# Antibody Fv variants against aq_532

The target was the uncharacterized protein aq_532 from Aquifex aeolicus.

Target sequence: SDYLLRAESLFSQLKDANAKEETPYLYGKVKGYYEAIKLYAVEYKEDRIKTLFTLMSKNTKKAVRGAYTEREPLTELITFEPRVYFEEYCDGIMDECFYEKHYEKEKFIELVDYFSLKRRVEFLRNHEGKYCAPFDFGMAEALFNAVSLELMQEKPDEKVLIALREKLEPILVMAEEKLRYAMKKELPCYRNRLSEHIGYWKP

Starting Fv, numbered sequentially along each chain: VH: QVTLKESGPTLVKPTQTLTLTCTFSGFSLSRFGMGVAWIRQPPGKALEWLAHIYWDDEKDYYPALKNRLTITKDTSKNQVVLTMTNMDPVDTATYYCARIEGYYDSSGPFDYWGQGTLVTVSS VL: EIVLTQSPDFQSVTPKEKVTITCRASQSIGTYIHWYQQKPDQYPKLLIKYASESISGVPSRFSGSGSGTDFTLTINSLEAEDAATYYCQQSYSWPYTFGQGTKVEIK

The predicted pose of the binder on its target:
Amino acid sequence: SDYLLRAESLFSQLKDANAKEETPYLYGKVKGYYEAIKLYAVEYKEDRIKTLFTLMSKNTKKAVRGAYTEREPLTELITFEPRVYFEEYCDGIMDECFYEKHYEKEKFIELVDYFSLKRRVEFLRNHEGKYCAPFDFGMAEALFNAVSLELMQEKPDEKVLIALREKLEPILVMAEEKLRYAMKKELPCYRNRLSEHIGYWKP
Amino acid sequence: QVTLKESGPTLVKPTQTLTLTCTFSGFSLSRFGMGVAWIRQPPGKALEWLAHIYWDDEKDYYPALKNRLTITKDTSKNQVVLTMTNMDPVDTATYYCARIEGYYDSSGPFDYWGQGTLVTVSS
Amino acid sequence: EIVLTQSPDFQSVTPKEKVTITCRASQSIGTYIHWYQQKPDQYPKLLIKYASESISGVPSRFSGSGSGTDFTLTINSLEAEDAATYYCQQSYSWPYTFGQGTKVEIK
């Protein structure tokens, strides 16, 4: 498709800037959006591809700029915030009423285990995932954003959600393993940044 | 449908600050991918991009003018404001605001333009 | 900063004949080139995006081609209303830049 050809131009920009090495988090994020676009291209979902390409393009520019300025900021995290409904039901035997919590699009939220994915990505984001597992974290974050964007659609596509989840899970696990190892061994990526999260850890 | 219109002073004295407002309709900067840019054209000369701002408040400025330019938005009013300090006669130009087609690619073209406003800088 | 050099600066062309305008970039920009038409005392109007993609409402006689560093805008059969100045513009990297313009007149 035309978007895959345009992606080649973006990767050329990334290569010229040595972004894979200079800005690995953003490079991973660009790759994650590209993988999501490829999934949507198989299903011929042009409008959803357009949104993902905008994010891919934006992150490419930040990676290129960051490579030349030695800056690599965290970029967008897109979360789906479902409306909550309470359903009352009453047990005639005990004459008691209970409230059951339900979410809009509950079926799709459960299909991908969305709240668990959100907590895991947020944990990486808040605990040096960018420094200790930059490529894997960036890629996972982009794929998570793609999941969120699909859940925001009026009618989420189950095939796409399953495919996104299947691609996301191994990458997320790898990022989590790298971070867990860094935390356990107090590697520089984690130890040098600890003061930024809880104030001051270096005397 | 999609329209943009520039407003502000047409005559500015050297060293003064220029403030231009772009008021638009037919789209919103709250929508994903939307951006607005300012482009100027000195009389009889080529177009020159100055700055832009996107729906997520990302901004970029022409490097040589970066210290003189500020771009802001008010999404609720459908407005984008450009402020340019220390105006000089060489800044005399028609100033345009334009929409960036960023639905598909944040590096999209300027697909809708305002009519432009001529700003003359003289004593 | 990427410099775009258009050629020619000026053309005077007989009606119904073909017009070719070139734009050369100082470095490879893929297909991140867009073409605009500006008539006297008017704002620019987008004609072609991403080197060759058509714009709704633009006559089919306008077409674009190229990738990398060399790009071409073609008007297959010039109409009187096409007398204007044409600009190429790159969106590959900051700052975004425009070519110097090509003025097309009816002979």

All structures and binding outcomes here were predicted by computation, and none was measured.

Variant 1. Heavy-chain Arg31 to Thr and His52 to Tyr were made on the starting Fv, the first template. It had no reliable placement on the target, so the old residues had no assignable contacts. The pair was predicted to be neutral, and the placement stayed uncertain.

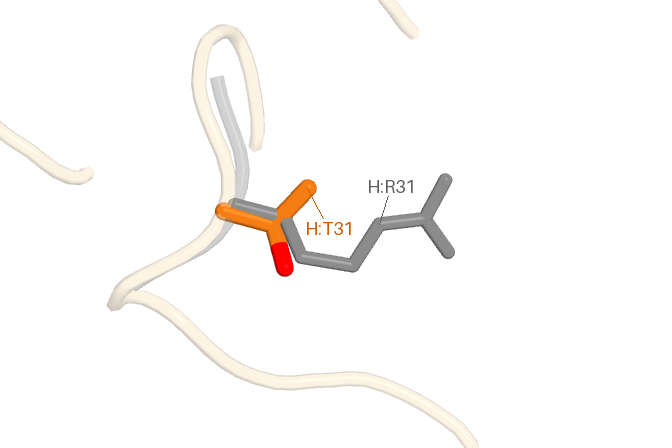
Heavy-chain Arg31 to Thr, with the old binder overlaid on the new pose, the old side chain gray and the new orange; target residues, otherwise blue, are too distant to appear. The close-ups each come from a single predicted structure, whose polar contacts are dashed; the text follows the consensus of the predictions, so the two can differ.

Variant 2. Heavy-chain Arg31 to Thr and Lys59 to Glu were combined with light-chain Thr31 to Asp, in CDR-L1. Predicted binding remained just as poor. Making these sites more negative did not settle the Fv on the target.

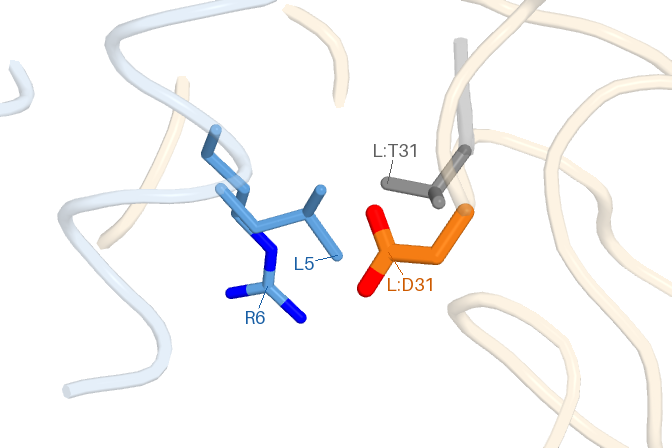
Light-chain Thr31 to Asp, with target Leu5 and Arg6.

Variant 3. Heavy-chain Arg31 to Thr and Lys59 to Glu were joined by Ser107 to Tyr in CDR-H3. The set made no predicted difference, and no dependable binding mode emerged.

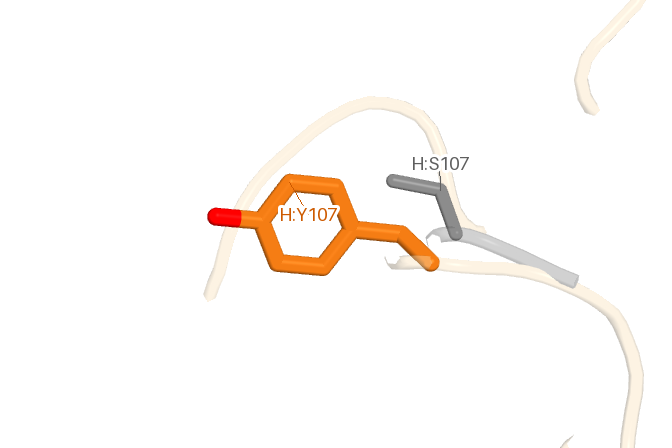
Heavy-chain Ser107 to Tyr, with the old binder overlaid on the new pose and no target residue in range.

Variant 4. Heavy-chain Arg31 to Thr and Ser107 to Tyr were tried with Lys59 left intact. This too was predicted to be neutral. With either charge at position 59, the added aromatic ring failed to anchor the complex.

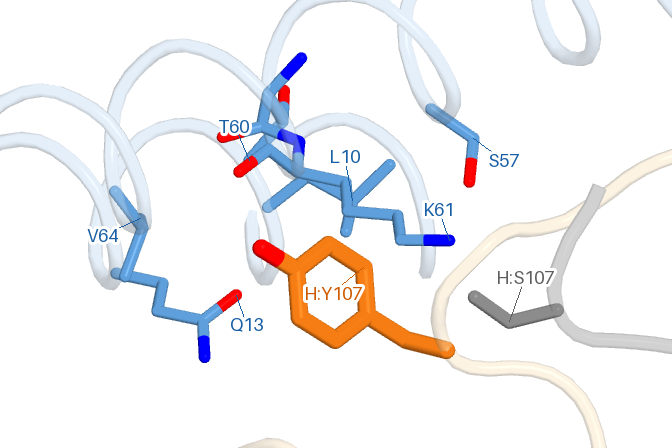
Heavy-chain Ser107 to Tyr, with target Leu10, Gln13, Ser57, Thr60, Lys61 and Val64.

Variant 5. Heavy-chain Arg31 to Thr and Lys59 to Glu came with Lys66 to Glu in the same chain's framework. Removing three positive charges left the prediction as weak as before, and the starting Fv remained the template.

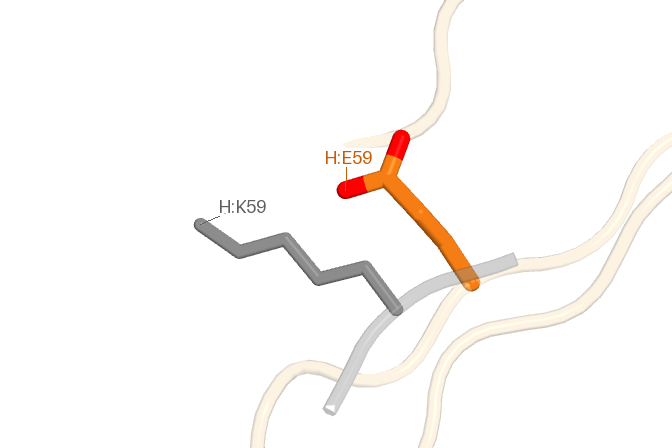
Heavy-chain Lys59 to Glu, with no target residue near enough to show.

Variant 6. Heavy-chain Arg31 to Thr, in CDR-H1, accompanied Glu58 to Asp and Lys59 to Glu, in CDR-H2. The combination was predicted to be very helpful and became the template. In the now defined interface, Asp58 lay against target Lys58 and Lys62 and formed salt bridges with target Lys58 and Arg65. Glu59 only grazed that arginine, and Thr31 had no lasting contact. The shorter acid may have placed its charge well for this basic helical patch. Its two companions had appeared in unimproved variants, which pointed toward Asp58, although it was never tested alone.

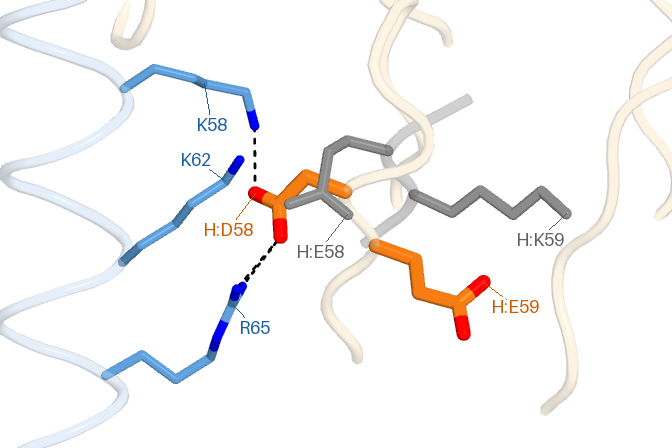
Heavy-chain Glu58 to Asp and Lys59 to Glu, with target Lys58, Lys62 and Arg65.

Variant 7. Heavy-chain Lys66 to Glu and Tyr112 to Ser, with light-chain Ser93 to Leu, replaced three residues that had no consistent target contact. The mutations were predicted to be harmless but brought no gain and were not kept. Leu93 brushed target Val64, while heavy-chain Trp55 lost its packing with target Thr54 and heavy-chain Asp58 its bridge to target Arg65. Those two contacts were apparently dispensable here.

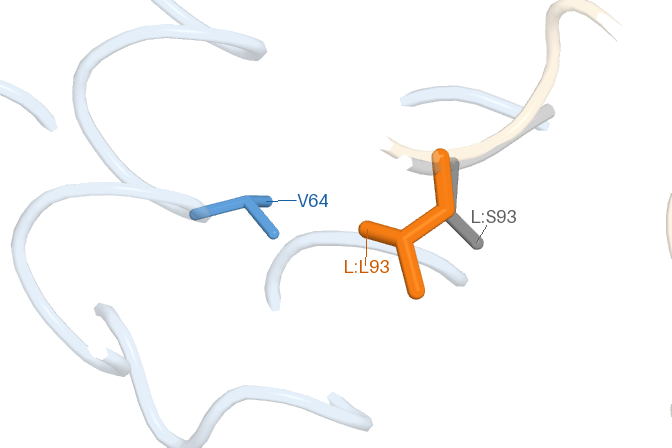
Light-chain Ser93 to Leu, with target Val64.

Variant 8. Heavy-chain Lys66 to Glu was paired with light-chain Ser93 to Thr, in CDR-L3; neither old residue engaged the target. The pair was predicted to be harmful, so the template stood. Glu66 made no stable contact, Thr93 skimmed target Val64, and light-chain Trp94 gained packing against target Tyr68. These contacts did not explain the decline.

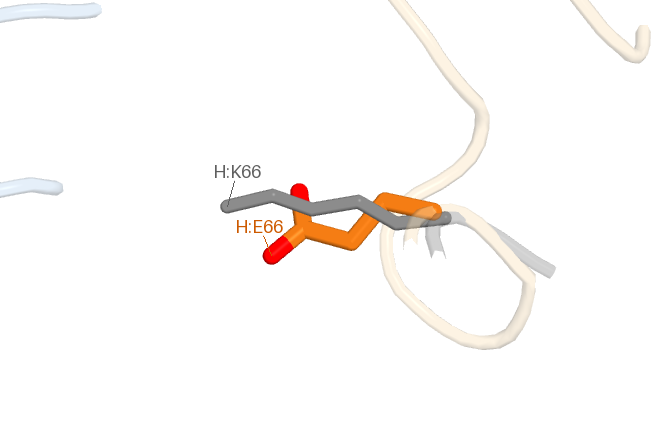
Heavy-chain Lys66 to Glu, with no target residue nearby.

Variant 9. Heavy-chain Gly102 to Ala, Ser106 to Ala and Ser107 to Gln altered CDR-H3. Gly102 and Ser107 had lightly touched target Thr54 and Lys61, respectively, while Ser106 had hydrogen-bonded to target Ser57 and the Lys58 backbone. Predicted to be helpful, all three entered the template. Ala102 stayed marginal, Ala106 kept a backbone hydrogen bond to target Ser57 and nestled against Ser57 and Lys58, and Gln107 hydrogen-bonded to target Gln13. Target Lys61 traded hydrogen bonds with heavy-chain Tyr54 and light-chain Tyr96 for packing with that Tyr54 and salt bridges to heavy-chain Asp58 and Asp60. Glutamine's longer reach and the new charge pairing may both have contributed, but no single mutation could be credited.

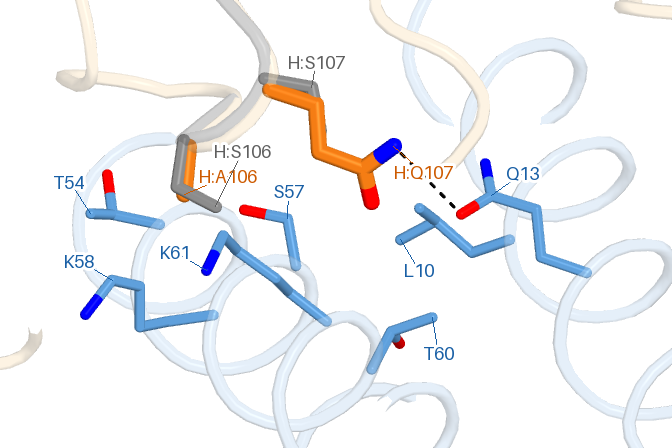
Heavy-chain Ser106 to Ala and Ser107 to Gln, with target residues including Gln13, Ser57, Lys58 and Lys61.

Variant 10. The mutations were heavy-chain Tyr103 to Lys, Asp105 to Thr and Ala106 to Ser. Tyr103 had rested on target Lys50 and hydrogen-bonded to target Thr51 and the Asp47 backbone. Asp105 had bridged to target Arg6 and contacted Phe53, while Ala106 had sat against target Ser57 and Lys58. The set was predicted to be very harmful and was discarded. The Fv could no longer be placed reliably, perhaps because it had lost a ring and a salt bridge while gaining a positive charge near target Lys50.

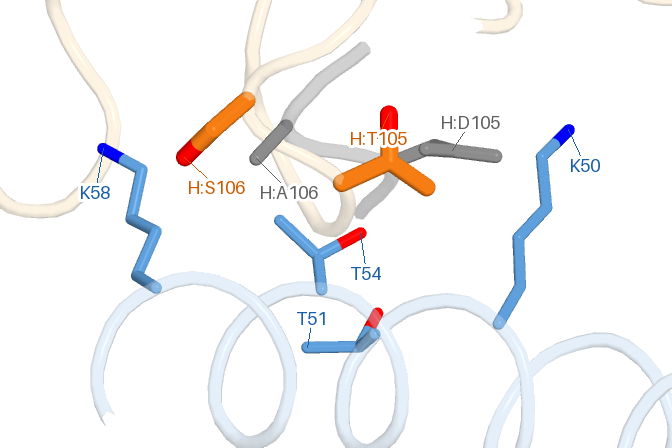
Heavy-chain Asp105 to Thr and Ala106 to Ser, with the old binder overlaid on the new pose, beside target Lys50, Thr51, Thr54 and Lys58.

Variant 11. Light-chain Thr31 to Asn and Ser93 to Tyr were made together. Thr31 had just reached target Ser9, and Ser93 had no regular partner. The prediction was harmless but no better, leaving the template unchanged. Asn31 kept the faint contact and Tyr93 leaned on target Val64, while heavy-chain Trp55 lost its packing with target Lys58. Gain and loss may have cancelled.

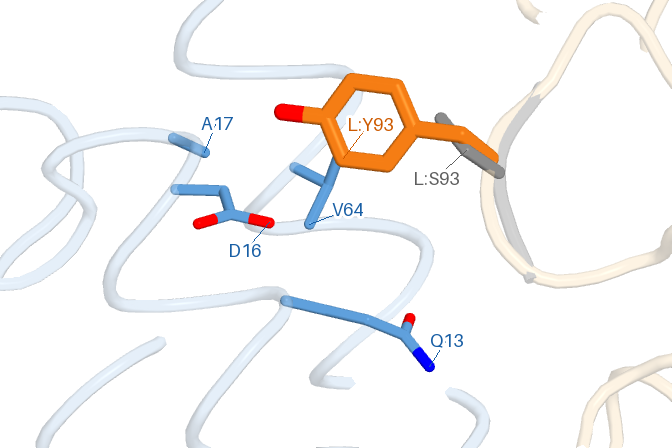
Light-chain Ser93 to Tyr, with target Gln13, Asp16, Ala17 and Val64.

Variant 12. Heavy-chain Lys66 to Glu accompanied two reversions, Ala102 to Gly and Ala106 to Ser. Lys66 had lacked a partner, Ala102 had grazed target Thr54, and Ala106 had contacted target Ser57 and Lys58. Together they were predicted to be strongly harmful and were dropped. Gly102 gained a backbone hydrogen bond to target Thr54, Ser106 recovered its hydrogen bonds, and light-chain Tyr92 added one to target Gln13. However, heavy-chain Tyr54 and Trp55 lost packing with target Lys61 and Thr54, respectively, and heavy-chain Asp58 lost its bridge to target Arg65. The extra hydrogen bonds seemingly could not offset a poorer CDR-H2 fit.

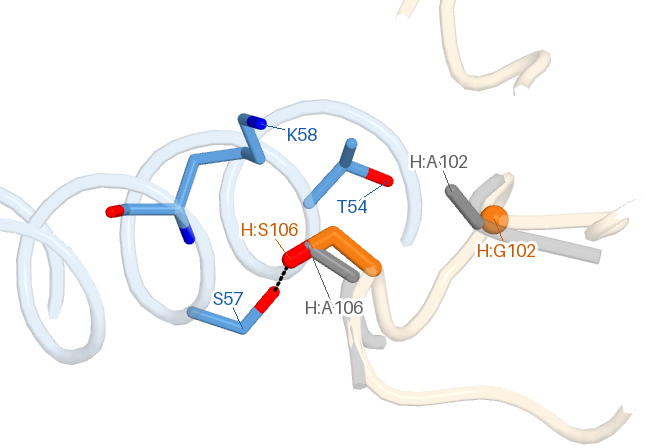
Heavy-chain Ala106 to Ser and Ala102 to Gly, with target Thr54, Ser57 and Lys58.

Variant 13. Heavy-chain Gly35 to Ala and Ala106 to Ser were combined with light-chain Tyr96 to Trp. Gly35 had no persistent contact, Ala106 had lain against target Ser57 and Lys58, and Tyr96 had brushed target Lys61. This set was predicted to be slightly harmful and was not retained. Ser106 added hydrogen bonds to the same partners, while neither Ala35 nor Trp96 engaged the target. Burying a hydroxyl may have cost more than those bonds repaid, though its effect was not isolated.

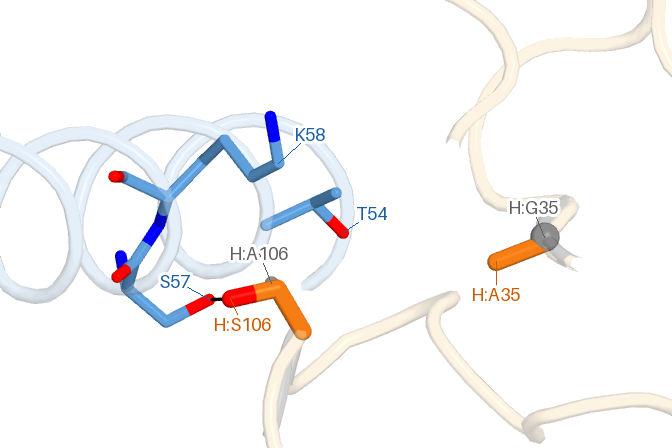
Heavy-chain Ala106 to Ser and Gly35 to Ala, with target Thr54, Ser57 and Lys58.

Variant 14. Heavy-chain His52 to Asp changed a CDR-H2 residue that had only glancing contact with target Lys61. On its own, the mutation was predicted to be helpful, and it was kept. Asp52 formed a salt bridge with that lysine as heavy-chain Asp58 lost its own, and light-chain Tyr92 gained a backbone hydrogen bond to target Gln13. Position 52 probably offered a better-placed countercharge for the lysine.

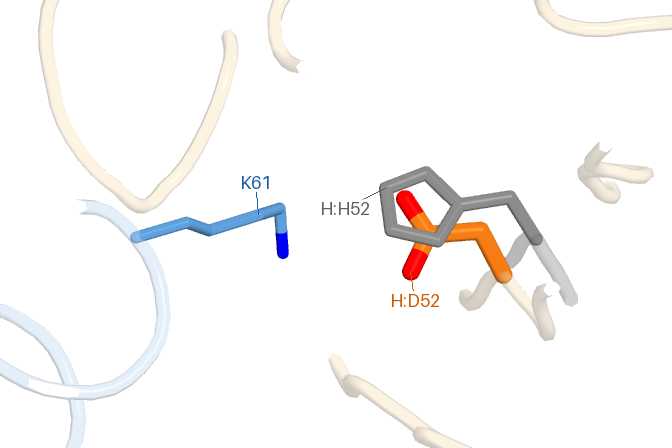
Heavy-chain His52 to Asp, with target Lys61.

Variant 14 was the best design, with a confidently modelled interface and far better predicted binding than the start. It carried heavy-chain Thr31, Asp52, Asp58, Glu59, Ala102, Ala106 and Gln107.

Final Fv: VH: QVTLKESGPTLVKPTQTLTLTCTFSGFSLSTFGMGVAWIRQPPGKALEWLADIYWDDDEDYYPALKNRLTITKDTSKNQVVLTMTNMDPVDTATYYCARIEAYYDAQGPFDYWGQGTLVTVSS VL: EIVLTQSPDFQSVTPKEKVTITCRASQSIGTYIHWYQQKPDQYPKLLIKYASESISGVPSRFSGSGSGTDFTLTINSLEAEDAATYYCQQSYSWPYTFGQGTKVEIK

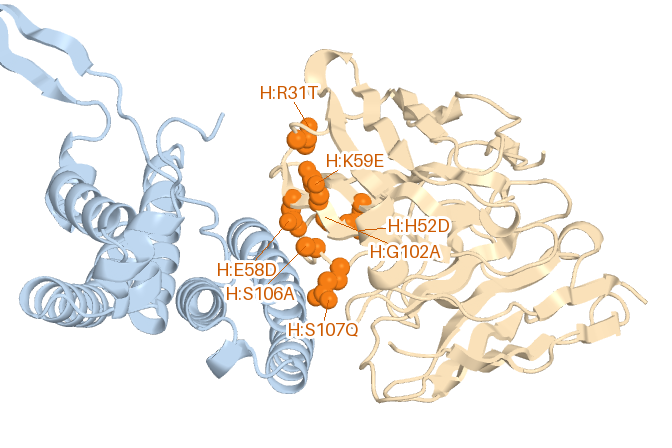
The final complex, with the target pale blue, the binder pale orange and side chains that differ from the start as orange spheres.

The predictions favored short acids facing the target's basic helix: heavy-chain Asp52, Asp56, Asp58 and Asp60 against target Lys58, Lys61, Lys62 and Arg65. Aromatic heavy-chain Phe32, Tyr54 and Trp55 and light-chain Trp94 and Tyr96 packed along the same stretch. In CDR-H3, they favored aromatic Tyr103 and Tyr104 near target Lys50, acidic Asp105 at target Arg6, small nonpolar Ala106 at target Ser57, and the Gln107 amide at target Gln13. Light-chain Tyr32, Tyr50, Glu53 and Tyr92 covered the target's N-terminal helix.

The predictions disfavored replacing heavy-chain Tyr103 and Asp105 together, and every variant restoring heavy-chain Ser106 fared worse, always alongside other mutations. Variants changing heavy-chain Lys66 or enlarging light-chain Ser93 brought no gain. Overall, the models preferred well-placed charges and preserved packing to extra negative charge or additional hydrogen bonds alone.